# A Nanobody on the Helical Face of a DnaJ Domain

The surface this nanobody covers belongs to a DnaJ domain-containing protein from an Anaerolineae bacterium. It is mostly helical, with a short histidine–proline loop, and its aromatic and aliphatic side chains lie among arginines, lysine and glutamate. Every structure and outcome described here is computed, and none has been measured.

Target sequence: MLQDAKLDIAYKQLGLTRDAVEDDVKSAFRKLARECHPDVSHLPKEEAEHRFRAIIEAYTYIRTTNGW

Starting nanobody: DVQLVESGGGSVQAGGSLRLSCAASGKYFELKIFGWFRQAPGKEREGVAAGLSNVDLTYYADSVKGRFTVSLDNAENTVYLQMNSLKPEDTALYYCAAGNNYHIAALSPSYYDYWGQGTQVTVSS

Structure prediction before any mutation:
Amino acid sequence: MLQDAKLDIAYKQLGLTRDAVEDDVKSAFRKLARECHPDVSHLPKEEAEHRFRAIIEAYTYIRTTNGW
Amino acid sequence: DVQLVESGGGSVQAGGSLRLSCAASGKYFELKIFGWFRQAPGKEREGVAAGLSNVDLTYYADSVKGRFTVSLDNAENTVYLQMNSLKPEDTALYYCAAGNNYHIAALSPSYYDYWGQGTQVTVSS
Repeated sequence: MLQDAKLDIAYKQLGLTRDAVEDDVKSAFRKLARECHPDVSHLPKEEAEHRFRAIIEAYTYIRTTNGW
Repeated sequence: DVQLVESGGGSVQAGGSLRLSCAASGKYFELKIFGWFRQAPGKEREGVAAGLSNVDLTYYADSVKGRFTVSLDNAENTVYLQMNSLKPEDTALYYCAAGNNYHIAALSPSYYDYWGQGTQVTVSS
């Protein structure tokens, strides 16, 4: 699996590009995670949960890959 | 295969503080969520506080916001609940829980795979 392609996908999941700094990544993650909350989201509960997990997986992959 | 052991419960007067601890042992793989739940006599078990490992997200019941803080010590595989400004209404058996998957607003008991046996907290007026 190509690490560069997977990393690009992870940044895109957070609405960012590879040049985002750690604080931008953290802020994007927090915003997107808050938007998945049942009180805010327009998505069905199961779909909101799936999106939430995707956002967390993207964020944790970026942190691990960058050593943050 | 994972065991959770709570400690730190006890009796305290209203306005006081307690710190609960929950040590996880067993498998060495990462647990994704940790939570604290409580059950008072005659009531259903309710979520109190939860944290997601390796991300800076925590969730609190409205009744404890600003008074309770959940935190995780990754090195000791231990989660804490700092309880300040305690009220008689906080009296309950407090359970630690952990789960294998991330969940949004992780205050539902159904999200958790592993449970401790509970530690009693009693707040007198």

Numbering is sequential along each chain, with no antibody scheme applied. Initially, the binder's CDR2 loop sets Leu52, Val55 and Leu57 against a patch formed by target Phe29, Phe52 and Tyr59, while its Asp56 pairs with target Arg30. In CDR3, Tyr102 lies on target Ile56, and Ile104 and Ala105 reach target His37. Each design is compared with the best so far, called the working design. All replacements are in the binder.

## Design 1

Swap in Leu52→Glu, Tyr102→Asp and Tyr111→Leu, and the binder ends up weaker in the prediction, with no reliable placement on the target. Leu52 and Tyr102 had covered target Phe52 and Ile56. Carboxylates are costly to bury against such nonpolar groups, a plausible cause, though the replacements cannot be judged separately.

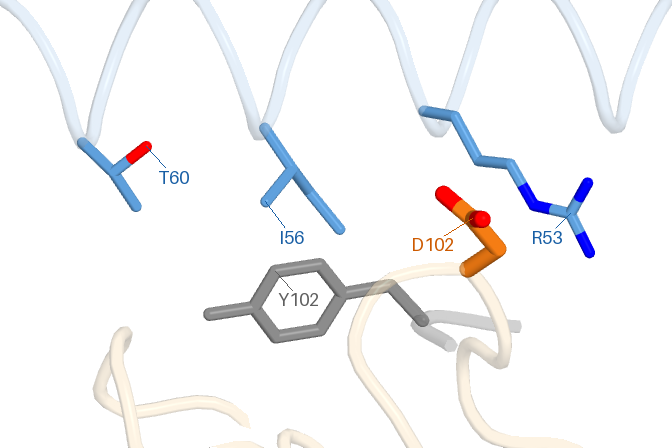
Tyr102→Asp, laid onto the earlier pose near target Arg53, Ile56 and Thr60, with the old side chain gray, the new one orange and target residues blue. Dashes in these pictures mark polar contacts in a single prediction; the text counts only contacts that most of the models share.

## Design 2

The likely effect of Ala105→Phe is that binding gets neither stronger nor weaker. The ring reaches target Pro38, Lys45 and Glu49 but gives up alanine's contact with His37, apparently an even trade. The starting sequence remains the working design.

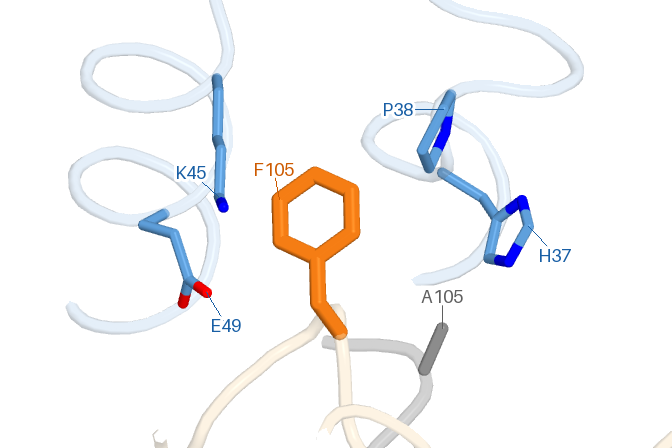
Ala105→Phe beside target His37, Pro38, Lys45 and Glu49.

## Design 3

With Leu52→Phe, Leu57→Phe, Ile104→Pro and Tyr111→Lys installed, the binder is predicted to prove superior. Position 52 still meets target Phe52, and Phe57 extends its reach to Arg30, Ala33 and Arg34. Pro104 keeps target Cys36, Glu49 and Phe52 while releasing His37 and Pro38. Lys111 turns a glancing contact into a salt bridge with target Glu49, despite the nearby positive charge of Lys45.

That bridge and a stiffer loop may both help, but neither is isolated. This becomes the working design.

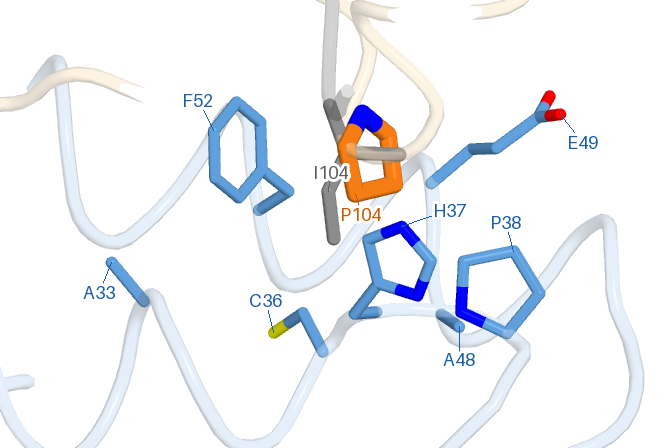
Ile104→Pro among target Cys36, His37, Pro38, Glu49 and Phe52.

## Design 4

Swap in Phe57→Leu, Pro104→Gly, Ser108→Arg and Lys111→Tyr, and the modelled binder ends up far weaker, without a dependable pose. Ser108 had no steady contact to lose. However, tyrosine cannot keep the salt bridge to target Glu49, and glycine exchanges proline's packing and rigidity for flexibility. Either could contribute. The set is dropped.

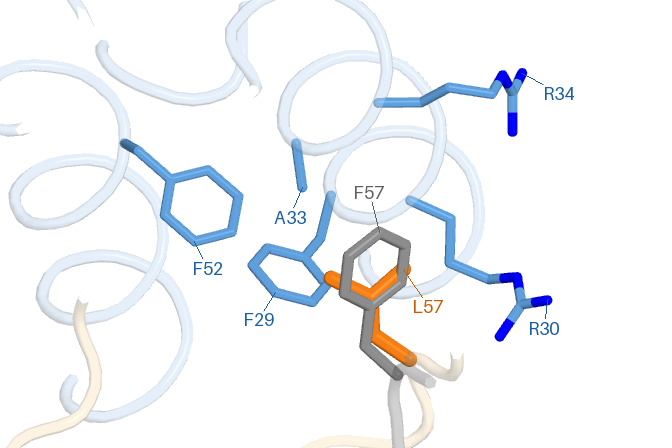
Phe57→Leu beside target Phe29, Arg30, Ala33, Arg34 and Phe52.

## Design 5

The likely effect of Phe52→Leu, His103→Ser and Ala105→Phe is that binding gets stronger. His103 only brushed the target, whereas serine hydrogen-bonds to Glu49. Phe105 adds target Lys45 and Glu49 to alanine's contact with Pro38. Leu52 stays on target Phe52, although binder Phe57 loses touch with it.

The gain may come from a closer fit around Glu49, but the credit belongs to the group. All three enter the working design.

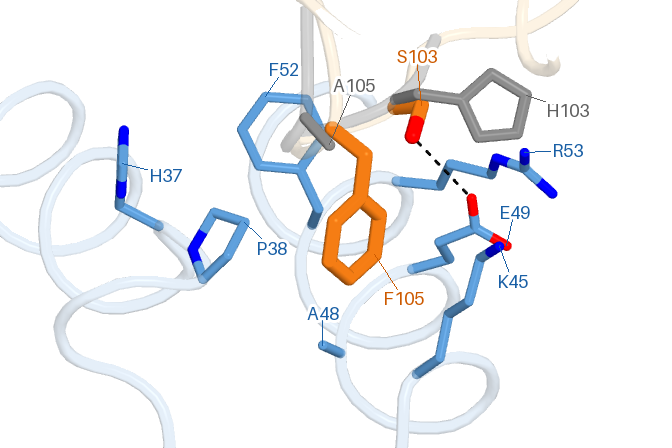
Ala105→Phe and His103→Ser near target Pro38, Lys45, Glu49 and Phe52.

## Design 6

With Tyr59→Trp installed in CDR2, the binder is expected to prove equivalent. The larger ring leaves target His37 for Phe52. Elsewhere, binder Pro104 gains target Ala48 and binder Phe57 loses Arg30. The contacts seem merely redistributed, and tyrosine stays.

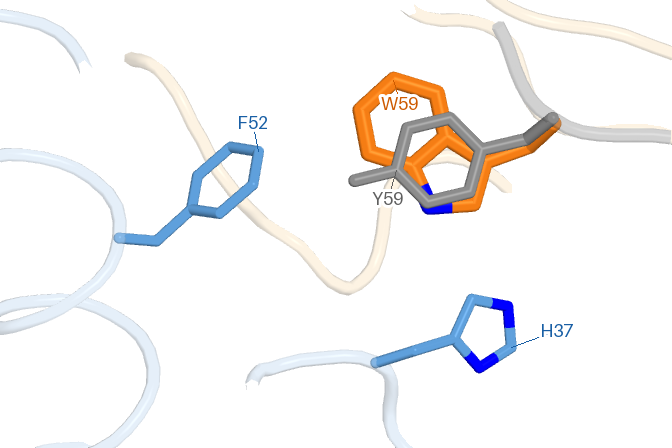
Binder Tyr59→Trp with target His37 and Phe52.

## Design 7

Swap in Tyr102→Leu, Ser103→Leu and Ser110→Phe, and the binder ends up far weaker by computation, with no convincing pose. Ser110 made no lasting contact, but Tyr102 covered target Phe52 and Ile56, and Ser103 bonded to Glu49. Leucine offers neither a broad ring nor a hydroxyl, which may explain the loss. None is retained.

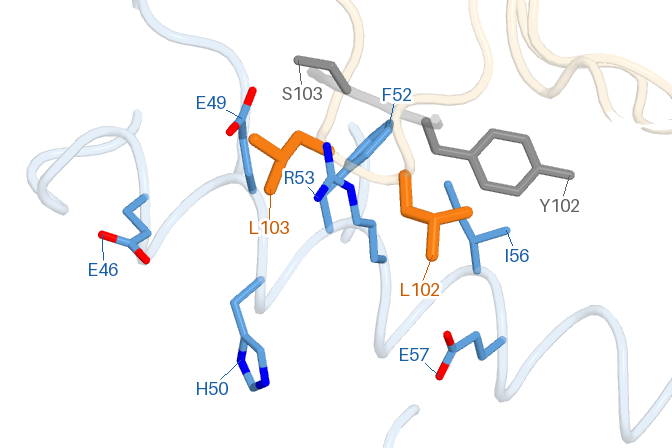
Tyr102→Leu and Ser103→Leu, laid onto the earlier pose near target Glu49, Phe52, Arg53 and Ile56.

## Design 8

The likely effect of Asp56→Gln, Ser103→Ala and Pro104→Trp is that binding gets much weaker. No trustworthy complex emerges. Glutamine removes a negative charge beside target Arg30, and alanine removes the hydroxyl serving Glu49. Tryptophan may also be too large for proline's place against target Cys36 and Phe52. The working design stands.

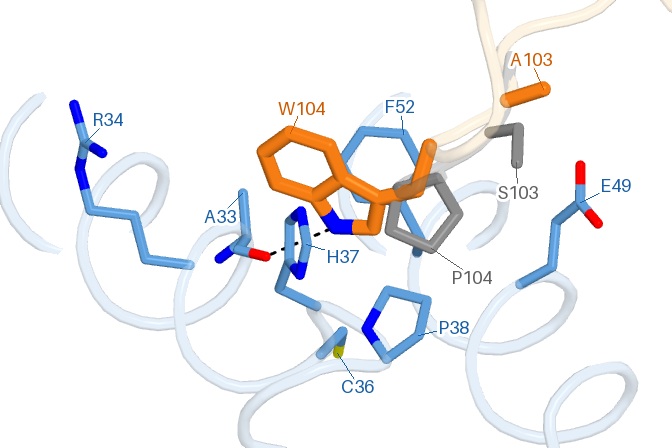
Pro104→Trp and Ser103→Ala near target Cys36, His37, Glu49 and Phe52.

## Design 9

With Phe105→Leu installed, the binder is predicted to prove inferior. Leucine keeps target Pro38 but not Lys45 or Glu49, and binder Tyr59 slips off His37. In this version of the loop, a flat ring seems better able to span the carbon stems of those charged residues. Phenylalanine stays.

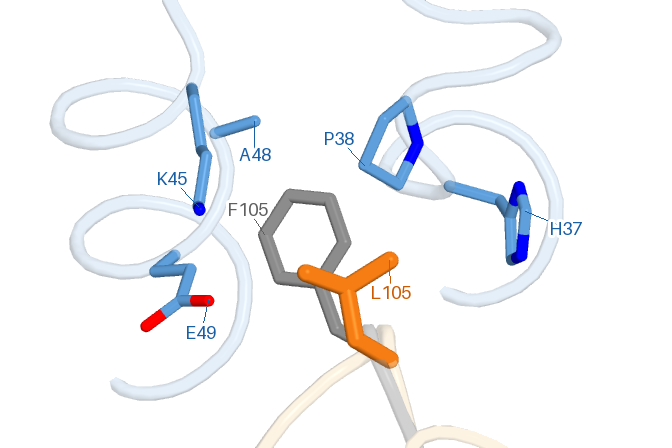
Phe105→Leu beside target Pro38, Lys45, Ala48 and Glu49.

## Design 10

Swap in Phe57→Tyr, Tyr102→His, Phe105→Asn and Ser110→Asn, and the modelled binder ends up weaker. Tyr57 hydrogen-bonds to the backbone of target Arg34, His102 preserves tyrosine's contacts, and position 110 remains uninvolved. Asn105, however, holds only target Pro38, and the bond from Ser103 to Glu49 disappears. Losses around Glu49 probably outweigh the new bond, and the set is discarded.

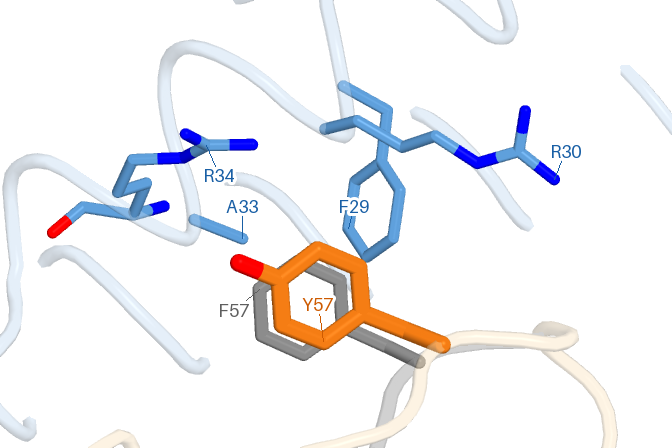
Phe57→Tyr beside target Phe29, Arg30, Ala33 and Arg34.

## Design 11

The likely effect of Ser53→Thr, Phe57→Leu and Phe105→Ser is that binding stays about the same. Position 53 has no steady contact either way. Leu57 trades target Arg30 and Arg34 for Phe52, while Ser105 retains only Pro38. Opposing effects may be cancelling. The working design is unchanged.

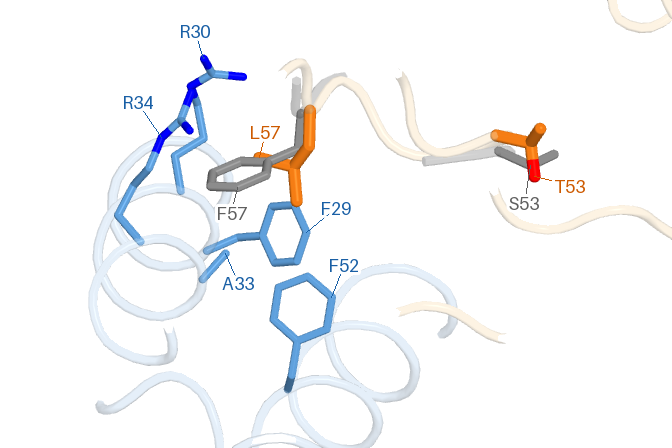
Phe57→Leu and Ser53→Thr, with target Phe29, Arg30, Ala33, Arg34 and Phe52.

## Design 12

With Phe57→Leu installed alone, the binder is expected to prove superior. Leucine again leaves the arginines and settles among target Phe29, Ala33 and Phe52, suggesting that fit within this nonpolar patch matters more than reach. Its benefit was presumably offset in Design 11, most plausibly by Ser105. Leu57 joins the working design.

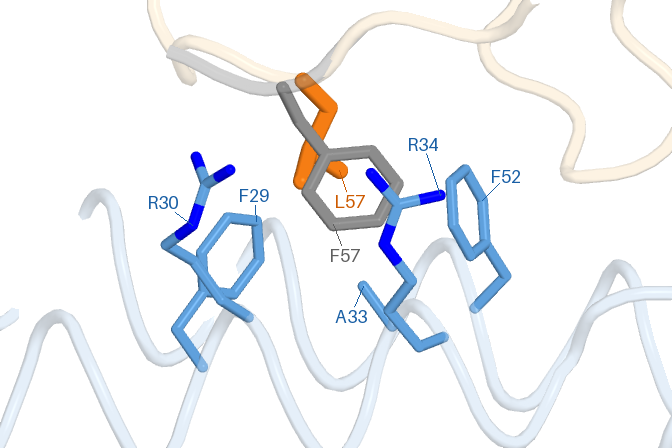
Phe57→Leu near target Phe29, Arg30, Ala33, Arg34 and Phe52.

## Design 13

Swap in Ser103→Ile, and predicted binding ends up far weaker. The hydrogen bond to target Glu49 is gone, and isoleucine only grazes Glu49, Phe52 and Arg53. Binder Phe105 shifts from target Lys45 and Ala48 toward His37, which binder Tyr59 releases. A branched, nonpolar side chain appears both to forfeit the bond and to unsettle its neighbours. Serine is kept.

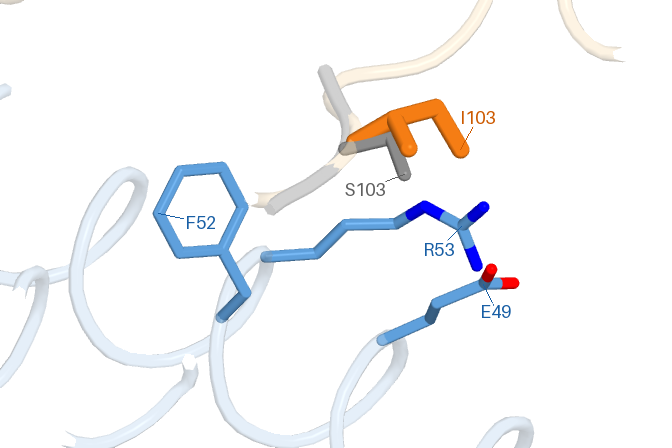
Ser103→Ile beside target Glu49, Phe52 and Arg53.

## Design 14

The likely effect of Leu52→Met is that binding gets neither stronger nor weaker. Both side chains rest on target Phe52, which seems to accept nonpolar partners of different shapes. Leucine remains.

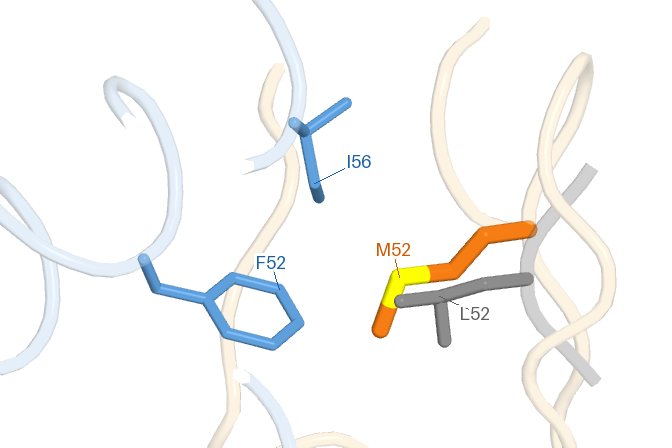
Binder Leu52→Met beside target Phe52 and Ile56.

## Design 15

With Val55→Asn, Leu57→Ile, Tyr102→Ser and Phe105→Trp installed, the binder is predicted to prove far inferior. Asn55 lets go of target Phe29 and Tyr59, Ile57 retains only Phe29, and Ser102 loses Ile56. Trp105 matches phenylalanine's contacts. Binder Asp56 gains a hydrogen bond to target Tyr59, but binder Asn54 loses its backbone bond to Arg63. Thinner coverage of the nonpolar surface is the probable cause, and nothing is carried forward.

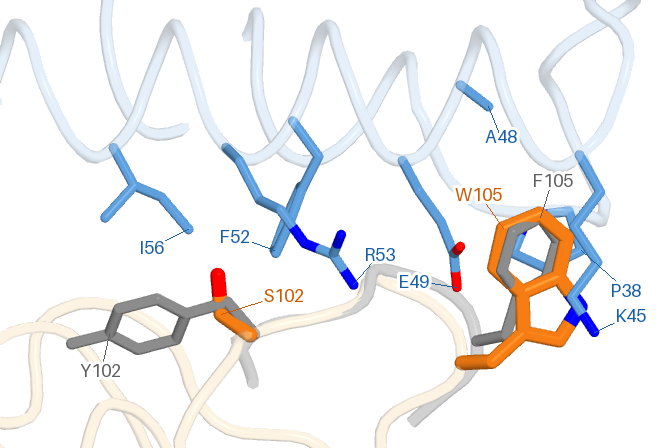
Phe105→Trp and Tyr102→Ser near target Pro38, Lys45, Glu49, Phe52 and Ile56.

## Design 16

Swap in Leu52→Met, Tyr102→Ile, Phe105→Gly and Lys111→Arg, and the modelled binder ends up far weaker, lacking a credible pose. Methionine was tolerated alone, and arginine preserves the charge facing target Glu49. Suspicion therefore falls on removing the rings that covered target Ile56 and Pro38, although this is not proven. The working design stands.

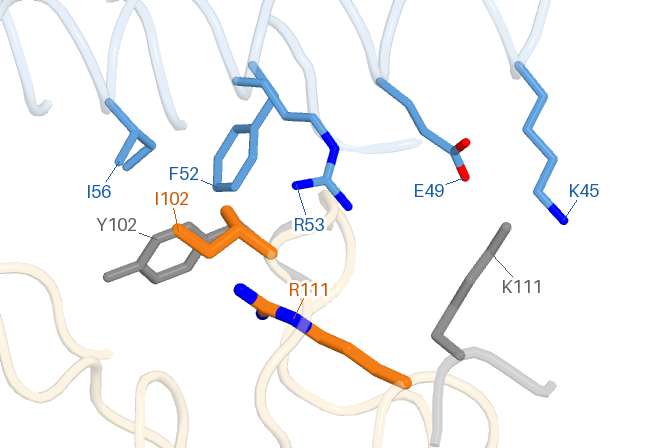
Tyr102→Ile and Lys111→Arg near target Lys45, Glu49, Phe52 and Ile56.

## Design 17

The likely effect of Phe29→Ser in CDR1, with Asn100→Leu and Asn101→Arg in CDR3, is that binding gets stronger. Binder positions 29 and 100 make no steady contact before or after. Arg101 lies against target Arg53, which asparagine scarcely reached. Arginines can stack, but their charges repel, so the contacts do not clearly explain the gain. All three are kept.

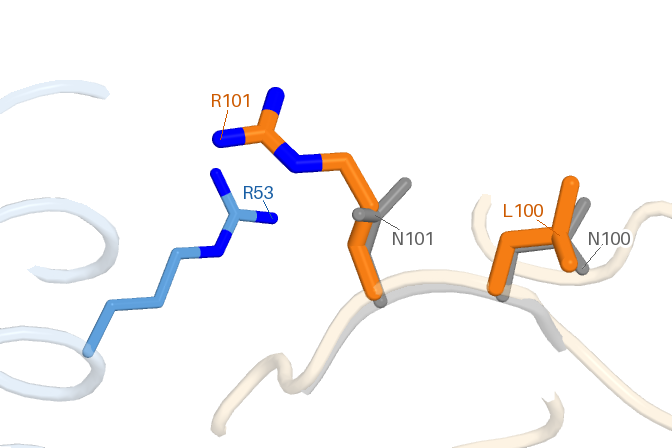
Asn101→Arg and Asn100→Leu, with target Arg53.

## What the target wants

Design 17 is the best overall and is predicted to bind far better than the starting nanobody, with a confidently modelled interface.

Final sequence: DVQLVESGGGSVQAGGSLRLSCAASGKYSELKIFGWFRQAPGKEREGVAAGLSNVDLTYYADSVKGRFTVSLDNAENTVYLQMNSLKPEDTALYYCAAGLRYSPFALSPSKYDYWGQGTQVTVSS

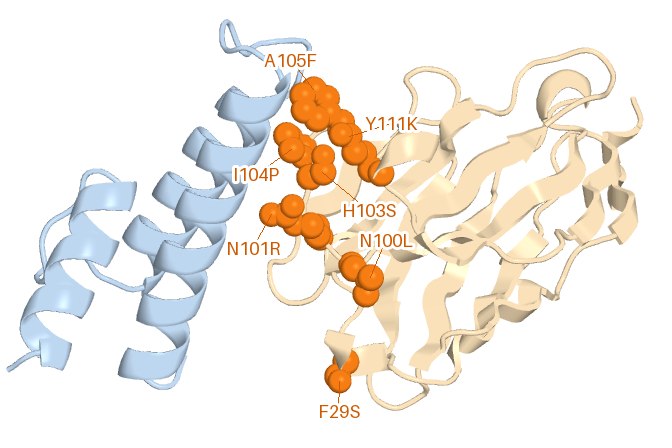
The final complex, with the target pale blue, the binder pale orange and side chains that differ from the start as orange spheres.

The predictions favor compact nonpolar side chains in CDR2: Val55 on target Phe29 and Tyr59, leucine or methionine at 52 on target Phe52, and Leu57 among Phe29, Ala33 and Phe52. At the edge, binder Asp56 pairs with target Arg30, and the backbone hydrogen bond between binder Asn54 and target Arg63 persists.

In CDR3 they favor Tyr102 over target Phe52 and Ile56, Pro104 against Cys36, and an aromatic ring at 105 spanning Pro38, Lys45, Ala48 and Glu49. Target Glu49 also takes a hydroxyl from Ser103 and a positive charge from Lys111. Single replacements support Leu57, Ser103 and Phe105, while the other preferences rest mainly on contacts and grouped changes.

The clearest things to avoid are a branched nonpolar residue at 103 and loss of the ring at 105 in the finished loop. Less certainly, the predictions disfavor polar or charged groups on the nonpolar patch, non-aromatic residues at 102, and glycine or tryptophan at 104.